The surface covered by the binder consisted of a helical stretch and its neighboring loops on a DUF2093 domain-containing protein from Alphaproteobacteria. The binder was a nanobody (VHH), and residues are numbered sequentially along each chain shown.

The target sequence was: MNPPPRPHREAVLRYDTPDFDILQPGDFVRCAVSDRPIPLDRLHYWSVELQEAYAAPEYMTQRWVETREAGA

The starting nanobody was: QLQLQESGPGLVKPSETLSLTCTVSGGSSSGSEIFWSWIRQPPGKGLEWIGHIDEYGDTEYNPSLENRVTISVDTSKNQFSLKLSSVTAADTAVYYCARLEYDLFTKRIPFYRGQGTLVTVSS

Folding the sequences together gives this model.
Amino acid sequence: MNPPPRPHREAVLRYDTPDFDILQPGDFVRCAVSDRPIPLDRLHYWSVELQEAYAAPEYMTQRWVETREAGA
Amino acid sequence: QLQLQESGPGLVKPSETLSLTCTVSGGSSSGSEIFWSWIRQPPGKGLEWIGHIDEYGDTEYNPSLENRVTISVDTSKNQFSLKLSSVTAADTAVYYCARLEYDLFTKRIPFYRGQGTLVTVSS
Repeated sequence: MNPPPRPHREAVLRYDTPDFDILQPGDFVRCAVSDRPIPLDRLHYWSVELQEAYAAPEYMTQRWVETREAGA
Repeated sequence: QLQLQESGPGLVKPSETLSLTCTVSGGSSSGSEIFWSWIRQPPGKGLEWIGHIDEYGDTEYNPSLENRVTISVDTSKNQFSLKLSSVTAADTAVYYCARLEYDLFTKRIPFYRGQGTLVTVSS
């Protein structure tokens, strides 16, 4: 008897170098800027410092720039 | 070593186009994705990302500015430029050019910027 297909689940990752570690299994994470889902096999951009993932380079650049001086 | 230097007029009249050029010299990197970026800091406020152009010539702009911004590159002169049209007093800021690098191996984003240039929008 085959179990029903599982729904898509958000993973919990620890972002590291050169790759991320999976803390809780899942199929995607969300972009910190756009809140769009990023399938794990298409995850290319993340920040170790901020522990965030990004769907595209423009979100990474904007987020990185705007956090550099906000707390200075 | 990498150096970035902004140049252009420090005073621009309202409704006109702000035009700046960044001259890049020195520096090298391998394994990094590079985003040639324009950033500004209005008086008393934090940094605002304007946009970038990548190594393939693809541009991305801050949605709040995208209808007024053009970023371009002149590789023969090692320069990239900003044009911001229809300026108002709200566009008065220190403008920086910057090189943001995504290091494919360390997953860090080194951020290298010029000294900045003040552009005042005034009659």

All structures and binding outcomes described here were estimated by computation, and none was measured.

In the starting model, the target's helical face, from P57 to E66, lay against the binder's three CDR loops and its framework residues I39 and W49. CDR3 also reached the target loop containing H44, Y45 and W46. Each trial was made from, and compared with, the best design so far.

Trial 1 combined Y102K and I109N in CDR3, and the predicted affinity of this variant declined. Binder Y102 had hydrogen-bonded to the backbone of target H44 and W46 and rested against Y45 and M60, while binder I109 had covered target M60 and W64. The variant could not be placed reliably. Polar replacements probably suited these largely nonpolar contacts poorly, and the starting design was retained.

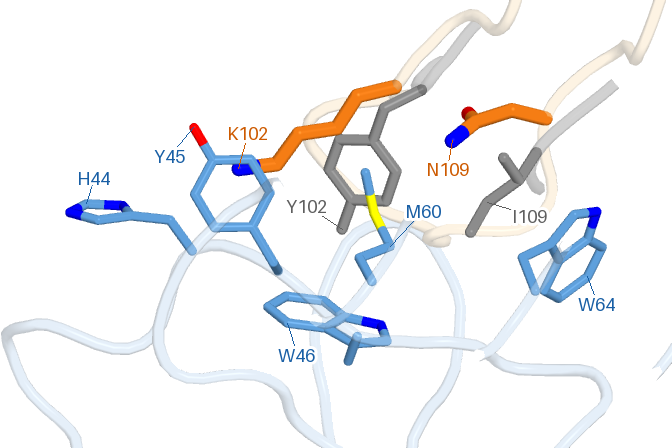
Y102K and I109N are overlaid on the earlier pose near target H44, Y45, W46, M60 and W64, with old side chains gray, new ones orange and target residues blue. Throughout, dashed lines are the polar contacts of just the one model drawn; the discussion ignores those that don't recur across predictions.

In trial 2, the CDR3 substitutions R108T and I109V scarcely altered the binder's computed affinity. Valine preserved isoleucine's contacts with target M60 and W64, and threonine met W64 where arginine had lacked a steady partner. However, binder E33 lost hold of target Y45, and binder Y102 lost its hydrogen bond to target W46. Gains and losses may have canceled, and the pair was not kept.

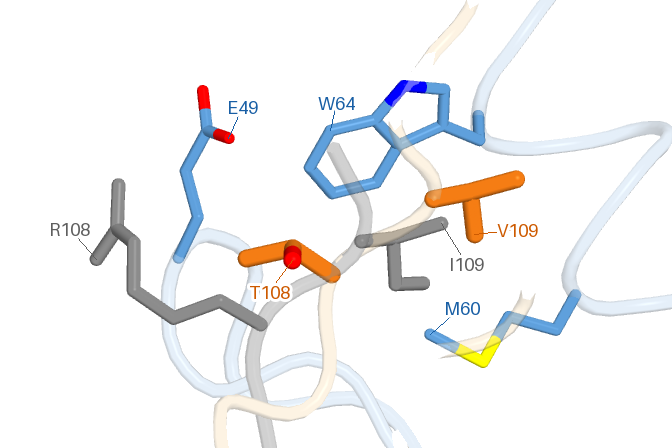
R108T and I109V are shown with target E49, M60 and W64.

With F35L and S37R made in CDR1 for trial 3, the binder was expected to bind worse. Its F35 had lain against target P57 and M60, and its S37 had only grazed target T61. No dependable pose emerged, so lost ring contacts and crowding by the long arginine remained possible explanations. Both substitutions were dropped.

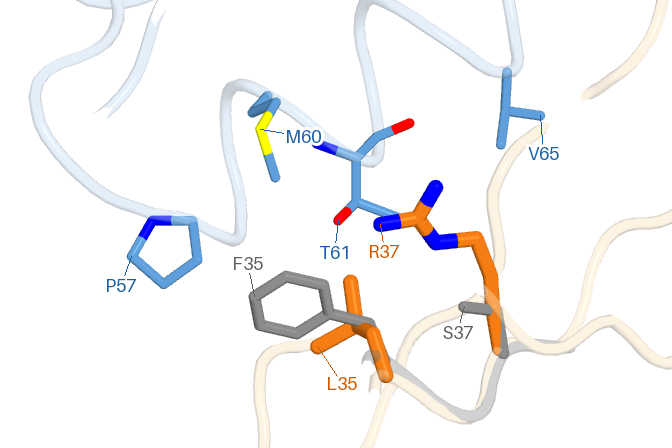
F35L and S37R are overlaid on the earlier pose beside target P57, M60, T61 and V65.

For the Y102W variant of trial 4, the predicted affinity fell. Tyrosine had bridged the target's H44 to W46 loop and helical M60, whereas the tryptophan variant found no well-defined position. The larger double ring may have been too bulky for this space, and tyrosine stayed.

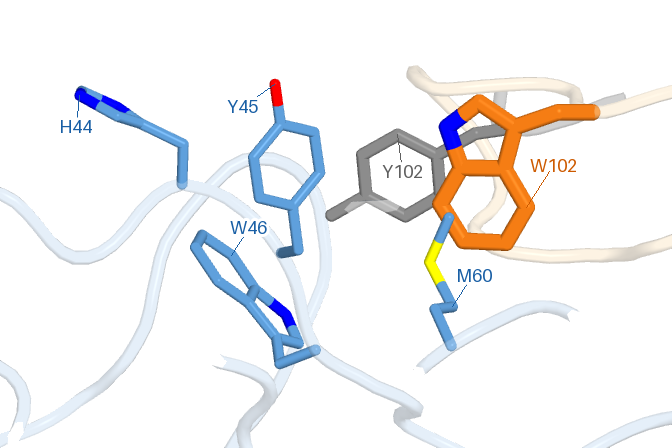
Y102W is shown beside target H44, Y45, W46 and M60.

In trial 5, the E60Y substitution in CDR2 increased the binder's predicted affinity. Binder E60 had sat against target E58, bringing two negative charges together. Tyrosine maintained the contact without the charge, which suggested that relief of repulsion was responsible. This variant became the best design so far.

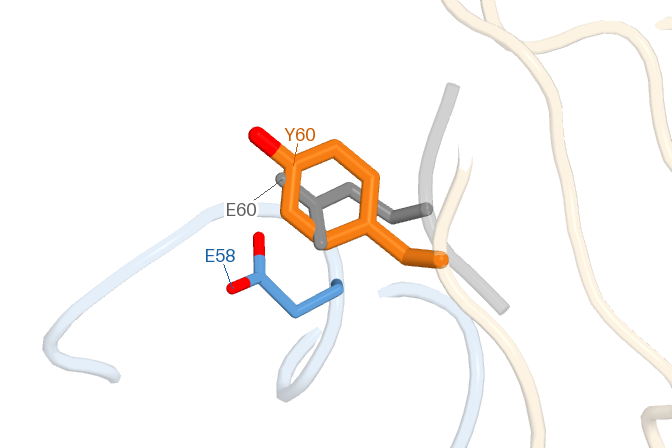
E60Y is shown next to target E58.

When Y102F was added in trial 6, the binder was predicted to bind about equally well. Phenylalanine still met target Y45 and M60 but, lacking a hydroxyl group, lost the hydrogen bonds to the target backbone. Binder K107 meanwhile gained one to the backbone of target H44. The hydroxyl thus appeared dispensable or replaceable, although the substitution was not adopted.

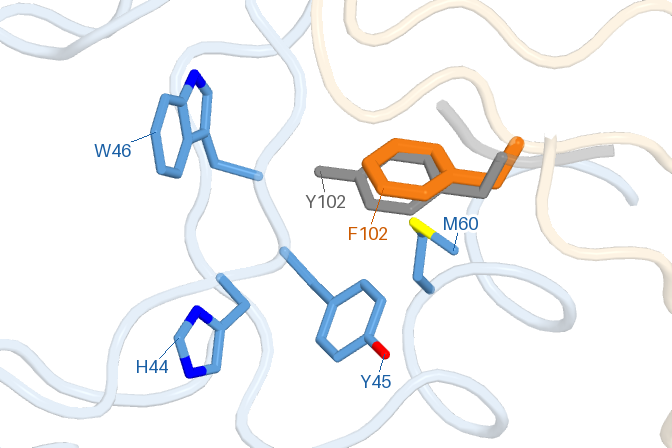
Y102F is shown among target H44, Y45, W46 and M60.

For the F35Y variant of trial 7, the computed affinity held steady. In the best design so far, this CDR1 ring rested on target P57 and T61, and tyrosine did the same. Its added hydroxyl formed no hydrogen bond to the target, and phenylalanine was retained.

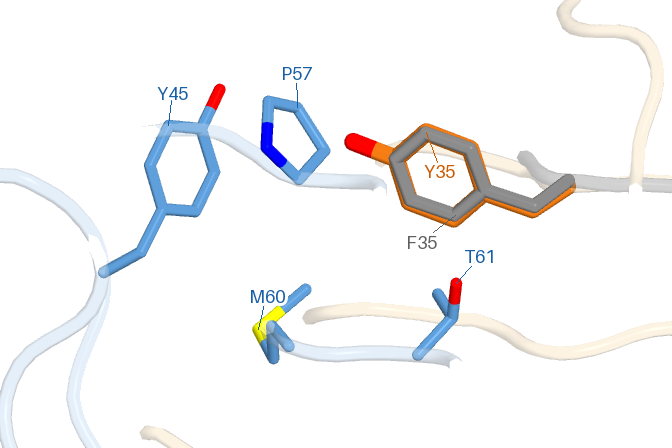
F35Y is shown with target Y45, P57, M60 and T61.

In trial 8, F35L and I109L together greatly decreased the binder's predicted affinity and were discarded. The original residues had covered the target helix, one at P57 and T61 and the other at M60 and W64, and the variant had no reliable pose. Both replacements were hydrophobic, so shape probably mattered, although the loss could not be assigned to either one.

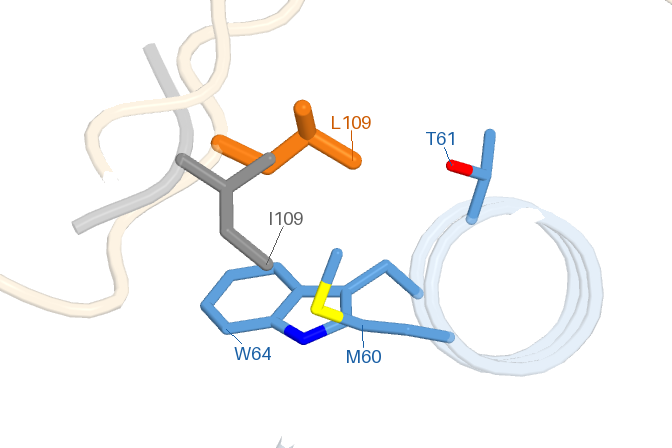
I109L is shown against target M60, T61 and W64.

With Y102N made in trial 9, the binder was expected to bind far worse, and it could not be positioned with confidence. Asparagine can form hydrogen bonds, but it is short and polar, and it probably could not replace the ring's packing against target Y45 and M60. Tyrosine again stayed.

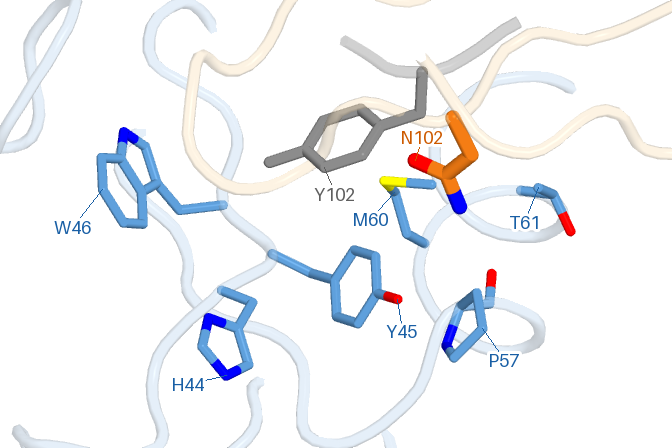
Y102N is overlaid on the earlier pose among target H44, Y45, W46, P57, M60 and T61.

For the L104W variant of trial 10, the modeled affinity was essentially unchanged. Leucine at this CDR3 position touched target H44 and Y45, and tryptophan touched the same pair. The site apparently had room for a larger side chain but offered it no new partner, and leucine was kept.

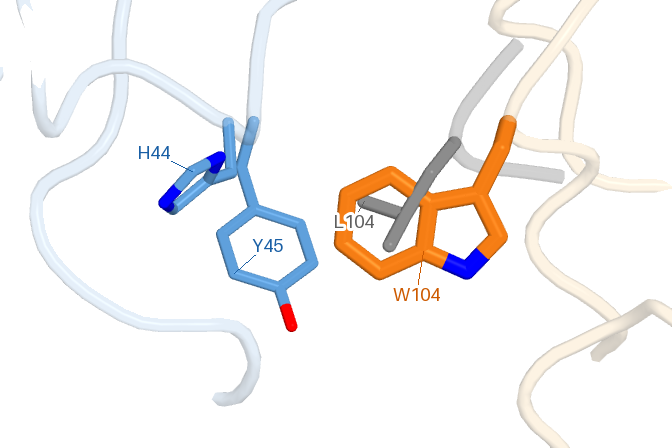
L104W is shown beside target H44 and Y45.

In trial 11, F111Y in CDR3 lowered the binder's predicted affinity. Phenylalanine had brushed target V65 and R68, whereas tyrosine settled against target W64, and binder F105 gained a contact with target P18. These added contacts did not explain the decline. The substitution was set aside.

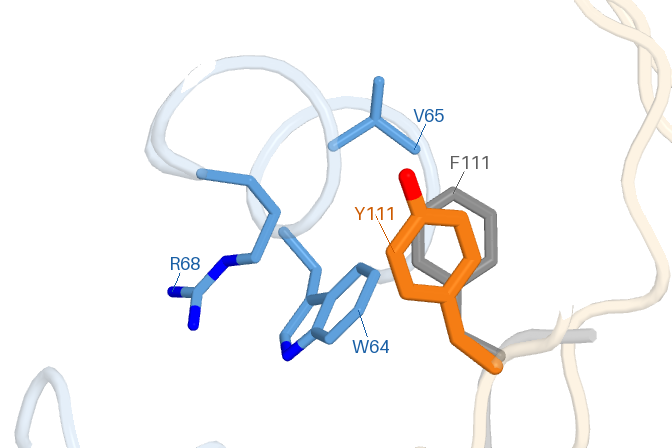
F111Y is shown near target W64, V65 and R68.

When Y102K was made alone in trial 12, the binder was predicted to bind worse, and no trustworthy pose was obtained. Lysine was therefore unfavorable even without the I109N that had accompanied it in trial 1. A flexible, charged side chain was probably a poor replacement for a ring lying against target Y45 and M60, and it was rejected.

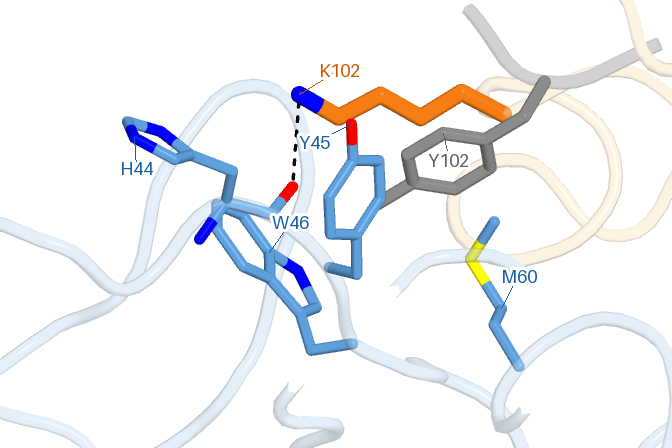
Y102K is shown with target H44, Y45, W46 and M60.

For the variant carrying F35Y and H52K in trial 13, the computed affinity dropped sharply. Binder H52, in CDR2, had contacted target E58 and T61 and hydrogen-bonded to T61. Because F35Y alone had been tolerated, suspicion fell on H52K or on the combination. Lysine might have attracted target E58, but perhaps could not reproduce histidine's compact fit. No reliable pose was available to check this, and the pair was dropped.

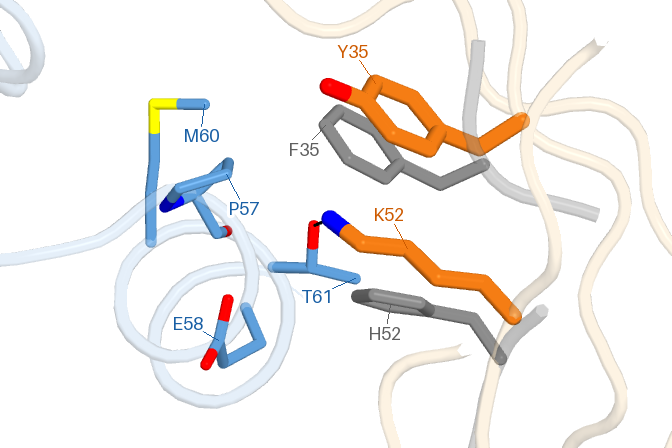
F35Y and H52K are shown against target P57, E58, M60 and T61.

In trial 14, combining Y102F with F111Y left the binder's predicted affinity about the same. Binder F102 gave up the backbone hydrogen bonds while staying on target Y45 and M60, and binder Y111 again met target W64. The contacts did not reveal why the penalty seen with F111Y alone was absent. Neither substitution was carried forward.

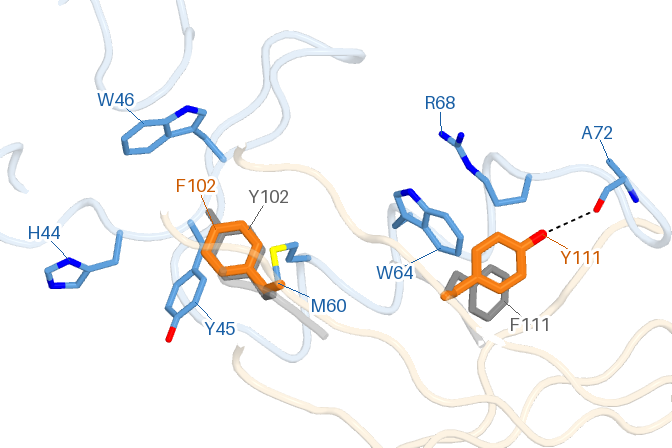
Y102F and F111Y are shown with target residues including Y45, M60, W64 and R68.

With K107S made in CDR3 for trial 15, the binder was expected to bind about as well as before. Lysine had lain along target T17 and W46, whereas serine touched target V48. Binder L104 and F105 gained contacts with target W46 and P18, respectively, which may have compensated for the shorter side chain. Lysine was retained.

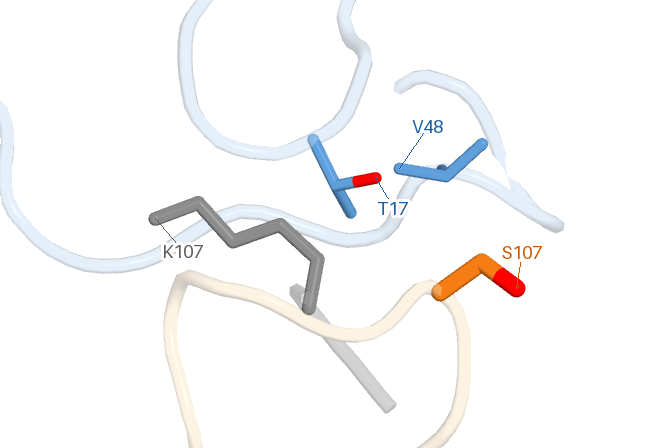
K107S is shown near target T17 and V48, with the old binder overlaid on the new pose.

For the E33L variant of trial 16, the predicted affinity declined. This CDR1 glutamate had both touched and hydrogen-bonded to target Y45, but leucine found no steady partner. Binder F35 also lost target P57 and T61, and binder W49 lost its packing against target E66. The glutamate may therefore have helped to seat the wider interface, and it was kept.

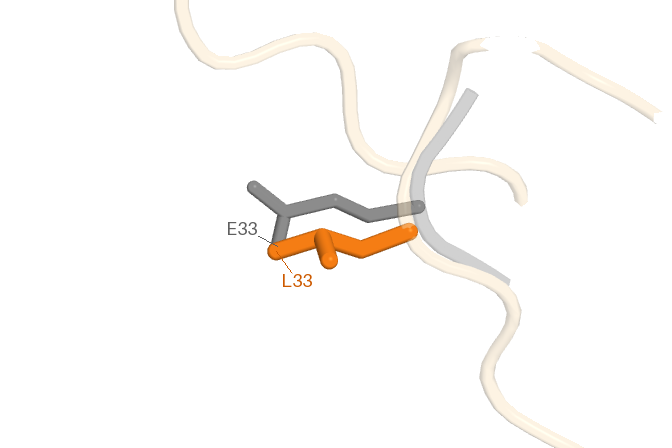
E33L is shown with the old binder overlaid on the new pose.

In trial 17, W36L in CDR1 and Y102L in CDR3 together greatly increased the binder's predicted affinity. Binder L102 lost tyrosine's hydrogen bonds but packed against target P57 as well as Y45 and M60. Nearby, binder K107 gained a hydrogen bond to the backbone of target H44, while binder R108 and I109 gained contacts with target W64 and T61, respectively. The branched leucine may have allowed CDR3 to settle more closely. Binder position 36 had no steady target contact before or after, but could have acted through the fold, so neither substitution could be credited alone. Both were carried forward.

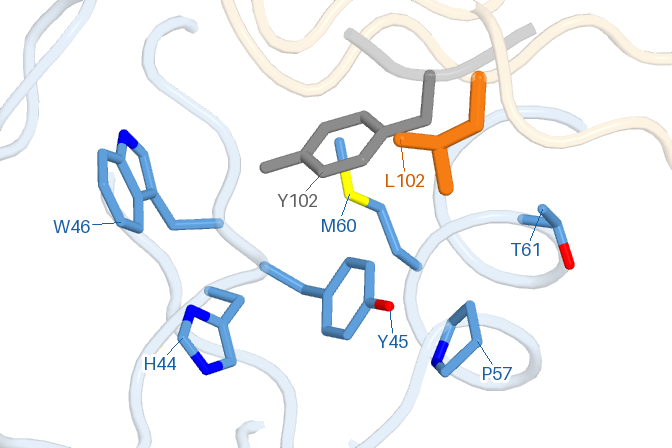
Y102L is shown among target H44, Y45, W46, P57, M60 and T61.

The best design overall carried W36L, E60Y and Y102L. It was predicted to bind far better than the starting nanobody, with moderate confidence in the modeled interface.

Its sequence was: QLQLQESGPGLVKPSETLSLTCTVSGGSSSGSEIFLSWIRQPPGKGLEWIGHIDEYGDTYYNPSLENRVTISVDTSKNQFSLKLSSVTAADTAVYYCARLELDLFTKRIPFYRGQGTLVTVSS

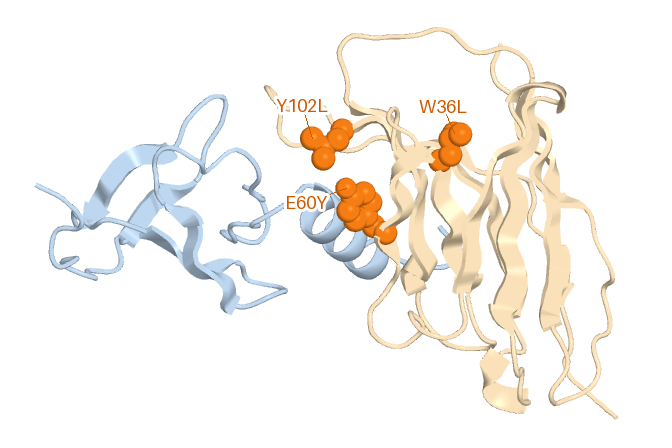
The whole final complex is shown with the target pale blue, the binder pale orange and the side chains changed by W36L, E60Y and Y102L as orange spheres.

Taken together, the predictions favored a binder that covered the target's helix and adjoining loop with well-fitted nonpolar side chains. At binder position 102, facing target Y45 and M60, they favored a hydrophobic residue of moderate size: tyrosine and phenylalanine were comparable, and leucine did best when accompanied by W36L. Opposite target E58, they preferred neutral tyrosine at binder position 60. Along the helix, they supported keeping phenylalanine or tyrosine at binder position 35 and a beta-branched residue at 109, while the untested framework residues I39, L47 and W49 covered target V65. The polar contacts they favored retaining were binder E33 with target Y45 and binder H52 with target T61.

Within the binder, the predictions argued against a negative charge at position 60, against lysine, asparagine or tryptophan at 102, and against leucine at 33. Tyrosine at 111 was neutral at best. Leucine at 35, arginine at 37, lysine at 52, and leucine or asparagine at 109 also appeared unfavorable, although each was tested only alongside another substitution.